Substitutions in a minibinder against serine acetyltransferase

The target is serine acetyltransferase from Synechococcales, possibly a single domain of it: MMRRIIKADSKYTLIELLRLDVLRFYYLSYGNEDQPPQGLRLWLCLLSTRVAPTLLHRLSHFFFLRRLGVIAKLFSSCNAVLFGIEIASSCQIGPGLFLPHTQGTVLGAWSIGSNVTIFQGVTLGARSLDFNPKPATRPTIGNGVTIGAGAKVLGGIVLGDNCRVGANSVVLSDIPSGSLAVGVPARVILNS

The 64-residue binder starts as: GLYRGDVTLIADGREYPFTSYVDADSQEDAMDMVQIRAIAEARYQFPEEDVEINIPDVEPAPPQ

Predicted structure:
């Protein structure tokens, strides 16, 4: 095994994250990147029911990082009331999150990578009650992951890049990159 | 099997060591998983800074 030295230098400002979120929504919805929204059209896309929940989370997380917890909680509460989705303010989410539907979803992951797609009714969280979130008890989700409707991803596990979780699956163990996990409890099917 | 990865995060001359355990079928898969967790930790510990992540090796962990 060769050692790895990598740089985690993909820092995005709030505005950059929101732009990338809108661009991924637009591409996935309309299939044409030749005419991406700009100016006012970009801002109007933020009001879409498919983007607004991500906007609310990005605002919640922004204030969380600045130790303005009351304001952060206000935005996460709005998300719960308006869209039926609970996203932990502390959850780090890379650009391009796509939420086709939101109702009944709880995103209590430690970290979610870039260009992740999460359907409705999904639970990411600890295996037991956890009022004080810790990295060891919450999932870490890689880049390009797709999580099917109703799936439960529980515990301090890692979902590798570009893996897929089948609808209504219960994932309790680490999932290798590029593989498919399905079932209750989920079993890995490698799609390399 | 269980693998142990000792990770060092380096940001602006500061070092943050931590250990990650993952359950993988190969050393390569284990390294990939440790790297994903290391990136998440780097963004948490140093959210406004560029971070160099050093993962020397991942090795099978002894039985507990």
């Amino acid at each position: 095994m060769m050692r790895r030295i990598i740089k985690a230098d993909s820092k995005y400002t709030l505005i950059e994250l929101l732009r990338l979120d809108v661009l991924r929504f637009y591409y996935l919805s309309y299939g044409n990147e030749d005419q991406p929204p700009q100016g006012l059209r970009l801002w109007l896309c933020l009001l879409s029911t498919r983007v607004a929940p991500t906007l609310l989370h990005r605002l919640s997380h922004f204030f969380f990082l600045r130790r303005l917890g009351v304001i952060a909680k206000l935005f996460s509460s709005c998300n719960a009331v308006l869209f039926g989705i609970e996203i932990a303010s502390s959850c780090q989410i890379g650009p391009g999150l796509f939420l086709p539907h939101t109702q009944g979803t709880v995103l209590g992951a430690w970290s979610i990578g870039s260009n992740v797609t999460i359907f409705q009714g999904v639970t990411l969280g600890a295996r037991s009650l956890d009022f004080n979130p810790k990295p060891a008890t919450r999932p870490t989700i890689g880049n390009g992951v797709t999580i099917g409707a109703g799936a439960k991803v529980l515990g301090g596990i890692v979902l590798g890049d570009n893996c897929r979780v089948g609808a209504n699956s219960v994932v309790l163990s680490d999932i290798p990159s590029g593989s498919l996990a399905v079932g209750v409890p989920a079993r890995v099917i490698l799609n390399s | 099997g269980l693998y142990r990865g000792d990770v060092t995060l380096i940001a602006d001359g500061r070092e943050y060591p931590f250990t990650s355990y993952v359950d993988a079928d190969s050393q390569e898969d284990a390294m990939d998983m440790v790297q994903i967790r290391a990136i998440a930790e780097a963004r948490y510990q140093f959210p406004e800074e560029d971070v160099e992540i050093n993962i020397p090796d991942v090795e099978p962990a002894p039985p507990q």

Every structure and effect described here comes from computational prediction, and none has been measured.

What does M33L do in the binder's helix? Predicted affinity increases. Met33 lies against the target's Val158, Asp174 and Pro176, while leucine keeps Val158 and Asp174 and gives up the proline. A less flexible hydrophobic side chain may settle against Val158 more readily. This variant becomes the current lead.

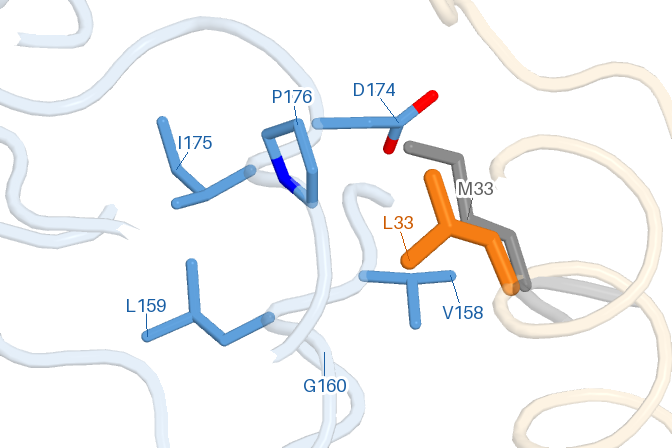
M33L near target Val158, Asp174 and Pro176, with the old side chain gray, the new one orange and target residues blue. In every panel, a dashed line is a polar contact in that particular model; the text goes by what most predictions agree on, which may be fewer bonds.

How does D29Y, earlier in the same helix, compare? It is predicted to be strongly deleterious. Asp29 only grazes the target's Pro176, whereas tyrosine rests against it. Aromatic rings often pair well with proline, so the contact does not explain the loss, though the ring may be too bulky here. Asp29 stays.

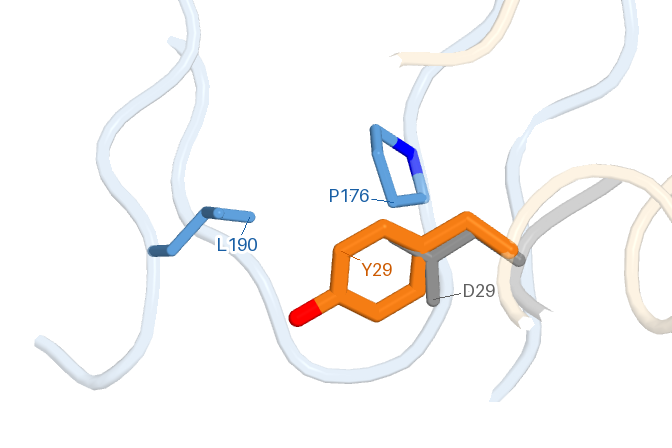
D29Y with target Pro176 and Leu190.

What follows from the helix substitution M31Q? The variant underperforms in silico. Met31 touches the target's Met2 and Arg4, but glutamine retains only Arg4. Next door, binder Asp32 loses its salt bridge to Arg4 and, while gaining a hydrogen bond to target Ser177, comes near the like-charged Asp161. The lost nonpolar contact and poorer charge pairing could both contribute, and Met31 is kept.

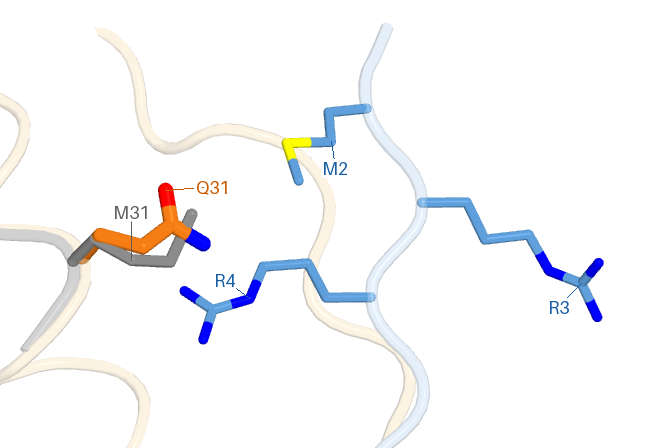
M31Q with target Met2, Arg3 and Arg4.

What is the effect of D23N, in the binder's second strand? The predicted effect is positive. Both residues make a backbone hydrogen bond with the target's Asp174, so the contacts show no difference. Asparagine has much the same shape without the charge, which plausibly relieves repulsion from that acidic neighbor. Asn23 joins the current lead.

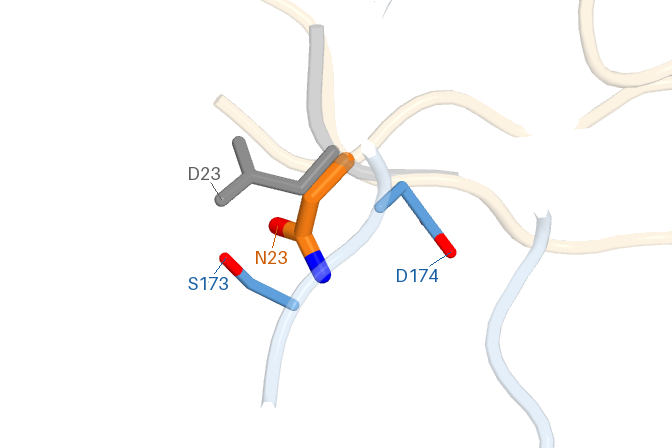
D23N with target Ser173 and Asp174.

How does N23D+Q27L+P56L fare? Predicted affinity decreases sharply. Position 23 keeps its backbone bond to the target's Asp174, and helix residue Leu27 touches target Met2 as glutamine did. Loop residue Leu56 gains a backbone hydrogen bond to target Arg3, which proline only brushed, while binder Arg43 loses a salt bridge to target Asp9. Undoing D23N probably costs something, but the rest of the loss cannot be apportioned. The current lead stands.

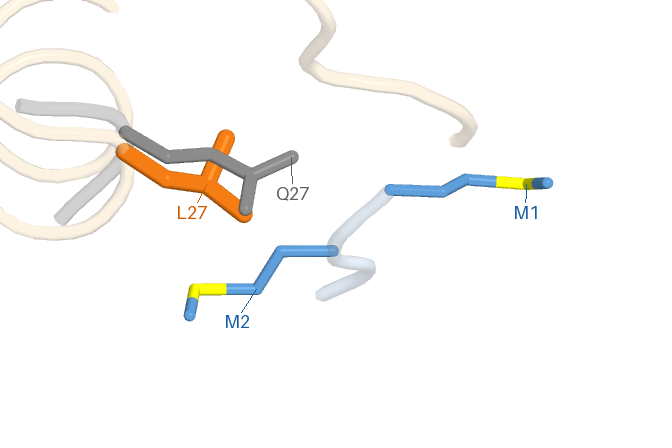
Q27L with target Met1 and Met2.

What happens with I36V, midway along the helix? It outperforms the current lead in silico. Ile36 contacts the target's Gly142, Val158, Gly160 and Asp161, and valine keeps just Gly142 and Val158. Binder Asp32 now lies against target Ser177, and Leu33 leaves Asp174. Glycines expose the target's backbone, and a shorter side chain may let the helix sit more comfortably against it. Val36 is carried forward.

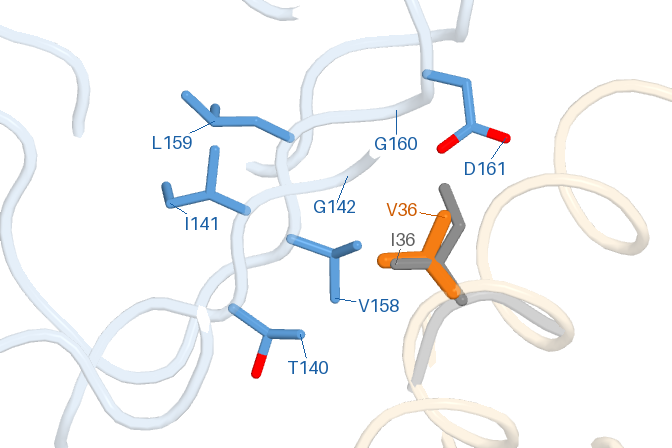
I36V with target Gly142, Val158, Gly160 and Asp161.

What does S20T+I39R+E49D bring? The combination is predicted to be beneficial. Strand position 20 has no lasting target contact either way. In the helix, Ile39 lay against the target's Ile6, whereas Arg39 forms a salt bridge with its Asp161. Loop residue Asp49 gives up glutamate's backbone bond to target Ser10 and only skims Lys11, and binder Asp50 loses its salt bridge to that lysine. The new charge pair is a plausible source of the gain, though this variant cannot isolate it. All three substitutions enter the current lead.

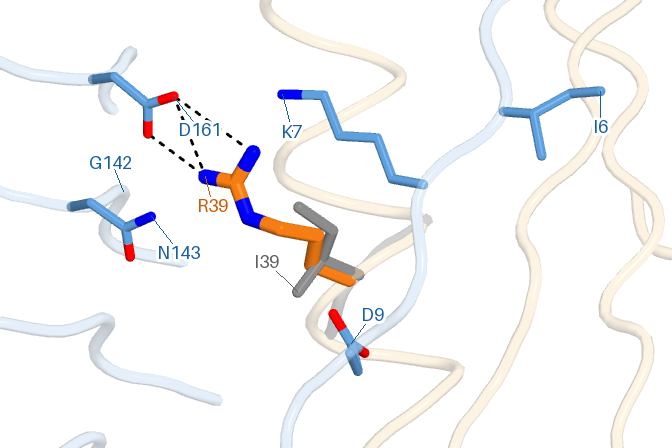
I39R with target Ile6, Asp9 and Asp161.

And R39E+D49E+D57S? The predicted effect is strongly negative. Glu39 touches the target's Ile6 but sets a negative charge beside Asp161 in place of the salt bridge. Glu49 recovers the backbone bond to target Ser10, while loop residue Ser57 loses aspartate's hydrogen bond to the backbone of target Met2. Binder Arg43 also loses its bond to the backbone of target Ile112. Charge repulsion is a reasonable suspect among several, and none of the substitutions is kept.

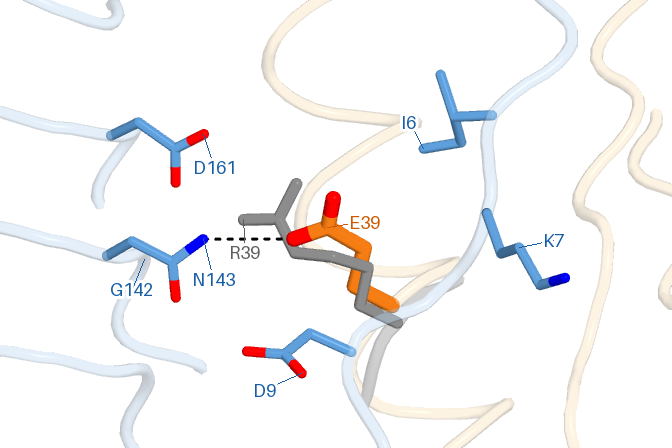
R39E with target Ile6, Asp9 and Asp161.

How does Q35M+R37H+I53K compare? It underperforms by a wide margin in silico. In the helix, Met35 grazes the target's Ile6 where glutamine had no stable contact. His37 still touches target Val158 but lacks arginine's hydrogen bond to the Gly156 backbone, perhaps because it is shorter. In the third strand, Lys53 lies against Ile6, which isoleucine only skimmed. The binder shifts on the target, so no single cause can be picked out. The current lead is unchanged.

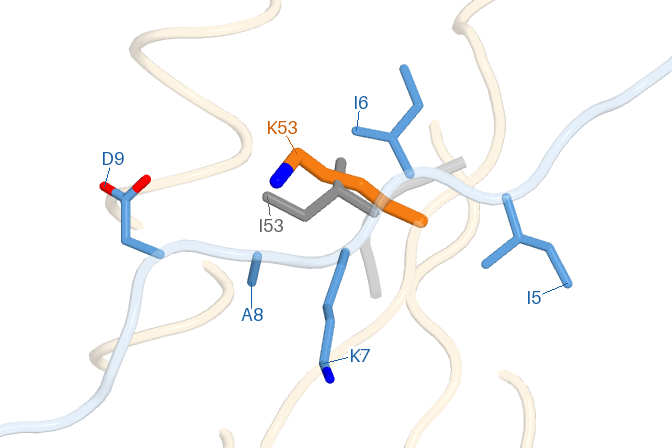
I53K with target Ile5, Ile6 and Lys7.

What does A40D do in the helix? Predicted affinity decreases steeply. Ala40 makes a backbone hydrogen bond with the target's Gln92, whereas aspartate bonds to its Ser111 and touches Thr140. The binder moves, and its Tyr44 also loses a backbone bond to Gln92. A larger, charged side chain seems not to fit without displacing the helix. Ala40 remains.

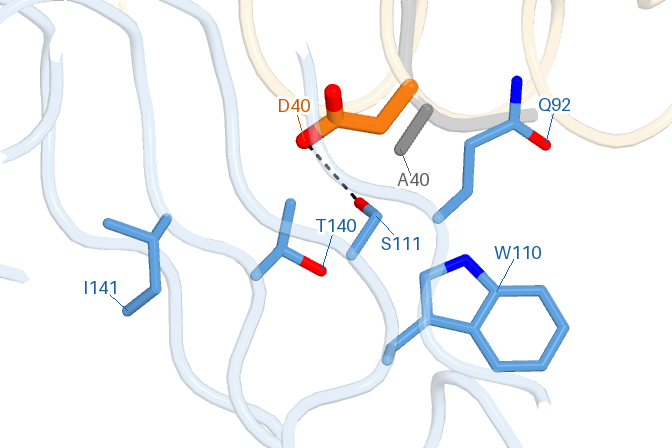
A40D with target Gln92, Ser111 and Thr140.

What about A40Y+E52A+I55S? This is predicted to be severely deleterious. The complex has no reliable modelled arrangement, so no new contacts can be read. In the current lead, Ala40 bonds to the target's Gln92, and strand residues Glu52 and Ile55 lightly touch its N-terminal segment. Crowding by Tyr40 would agree with the A40D result, but the strand substitutions may also matter. The variant is set aside.

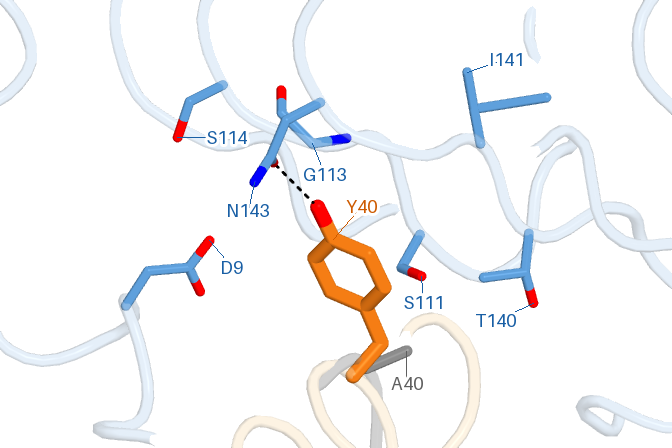
A40Y with target Ser111, Gly113 and Thr140.

How does V51I, in the third strand, fare? The predicted effect is negative. Val51 only brushes the target's Lys7 and Ala8, while Ile51 forms a backbone-to-backbone hydrogen bond with Ala8. Elsewhere, binder Asn54 gains contact with target Ile5, and binder Met31 loses target Met2. Closer strand pairing may come at the helix's expense, but the contacts give no clear explanation. Val51 stays.

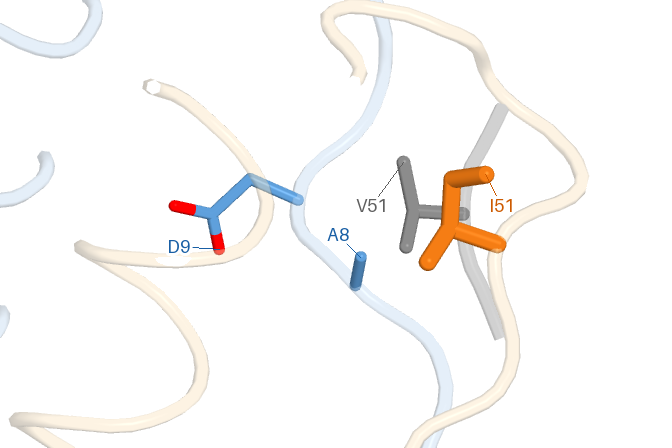
V51I with target Ala8 and Asp9.

What results from Q35E+R39I+I53T? Predicted affinity decreases greatly. Glu35 makes a faint new contact with the target's Ile6, and Thr53 gains a backbone-to-backbone bond with it. Ile39 merely grazes target Asp9, leaving Asp161 without its salt bridge, and binder Met31 again loses target Met2. The added strand pairing apparently fails to offset the losses, although the three effects cannot be separated. The current lead holds.

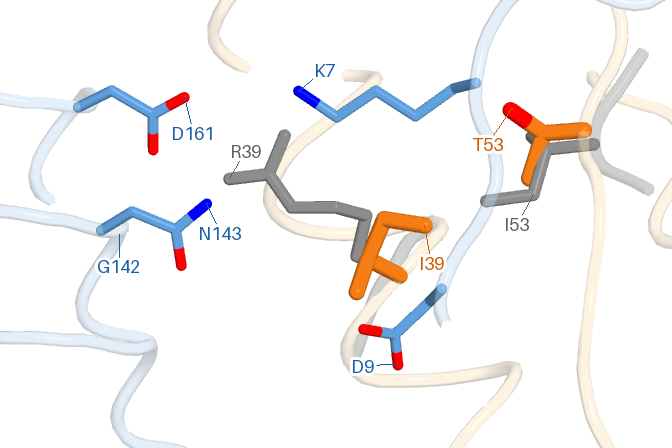
I53T and R39I with target Lys7, Asp9 and Asp161.

What does R39H do alone? It falls far short of the current lead in silico. Histidine trades the salt bridge with the target's Asp161 for contacts with Ala8 and Asp9, including a hydrogen bond to the Asp9 backbone. Binder Arg43 loses target Gln92 and Ile112, and Met31 loses target Met2. Histidine is shorter and mostly uncharged, so this isolated change suggests that arginine's reach and charge matter, consistent with the variants carrying Glu39 or Ile39. Arg39 is retained.

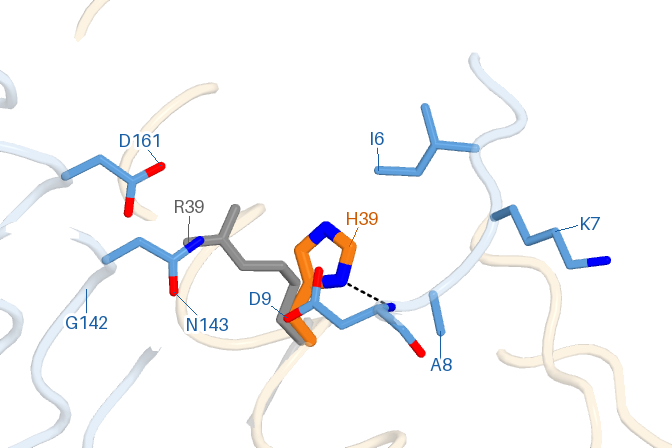
R39H with target Ala8, Asp9 and Asp161.

What is the effect of D29N? It is predicted to be roughly neutral. Asparagine rests against the target's Pro176, which aspartate only grazed. Binder Arg43 swaps its hydrogen bond from target Ile112 to Gln92, and Tyr44 loses its own bond to Gln92. Since both Asn29 and Tyr29 lose the charge and touch the proline, bulk is the likelier explanation for the tyrosine result. The current lead keeps Asp29.

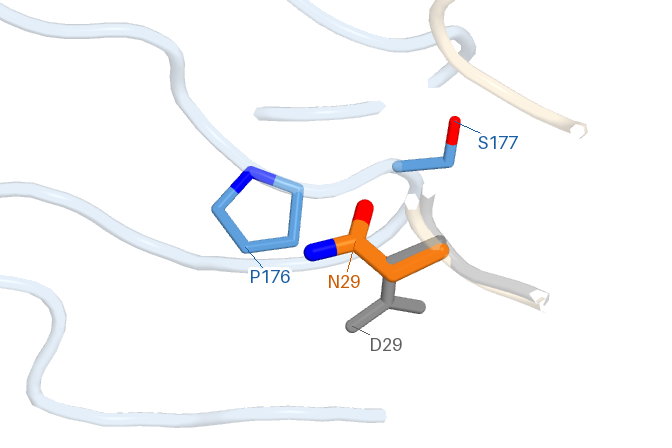
D29N with target Pro176 and Ser177.

How does V36P compare? Predicted affinity decreases. Proline contacts the target's Gly142 and Val158 just as valine does, but binder Tyr44 loses its backbone bond to target Gln92. Proline lacks the amide hydrogen needed for helical hydrogen bonding, so it may distort the helix despite its suitable size. Val36 stays.

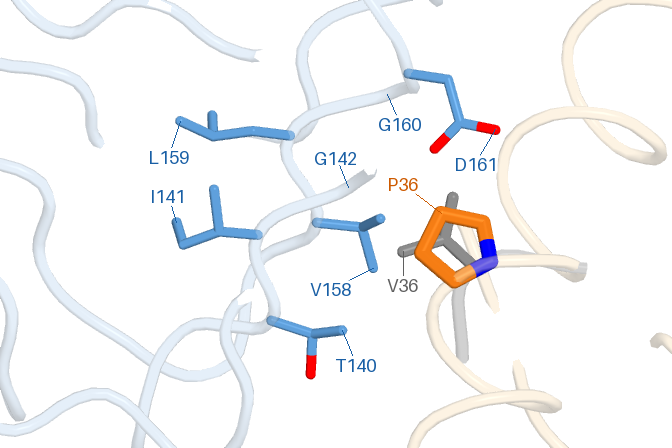
V36P with target Gly142 and Val158.

The best design overall carries S20T+D23N+M33L+I36V+I39R+E49D. It far outperforms the starting design in silico, and its interface is predicted with confidence.

Its sequence is: GLYRGDVTLIADGREYPFTTYVNADSQEDAMDLVQVRARAEARYQFPEDDVEINIPDVEPAPPQ

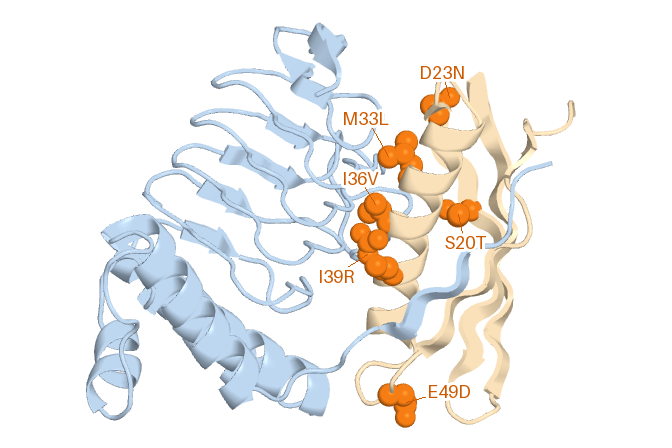
The final complex, with the target pale blue, the binder pale orange and side chains that differ from the start as orange spheres.

For this target, the predictions favor a helix that presents modest hydrophobic side chains, Leu33 to the target's Val158 and Val36 to its Val158 and Gly142. They favor a long, positive Arg39 for target Asp161, a small Ala40 near target Gln92, and an uncharged Asn23 beside target Asp174. Binder Met31 is preferred over glutamine against target Met2. Binder Arg37 and Arg43 bond to the target's backbone at Gly156 and Ile112, Asp57 bonds to it at Met2, and Tyr44 lies on target Trp110, though none of these was tested alone.

The predictions disfavor a bulky ring at binder position 29, a larger or charged residue at 40, proline within the helix at 36, and negative charge beside the target's Asp161 or Asp174. Extra contacts with the target's N-terminal strand repeatedly accompany poorer predicted binding when the helix loses contacts of its own, so the predictions favor preserving the helix's fit over adding contacts elsewhere.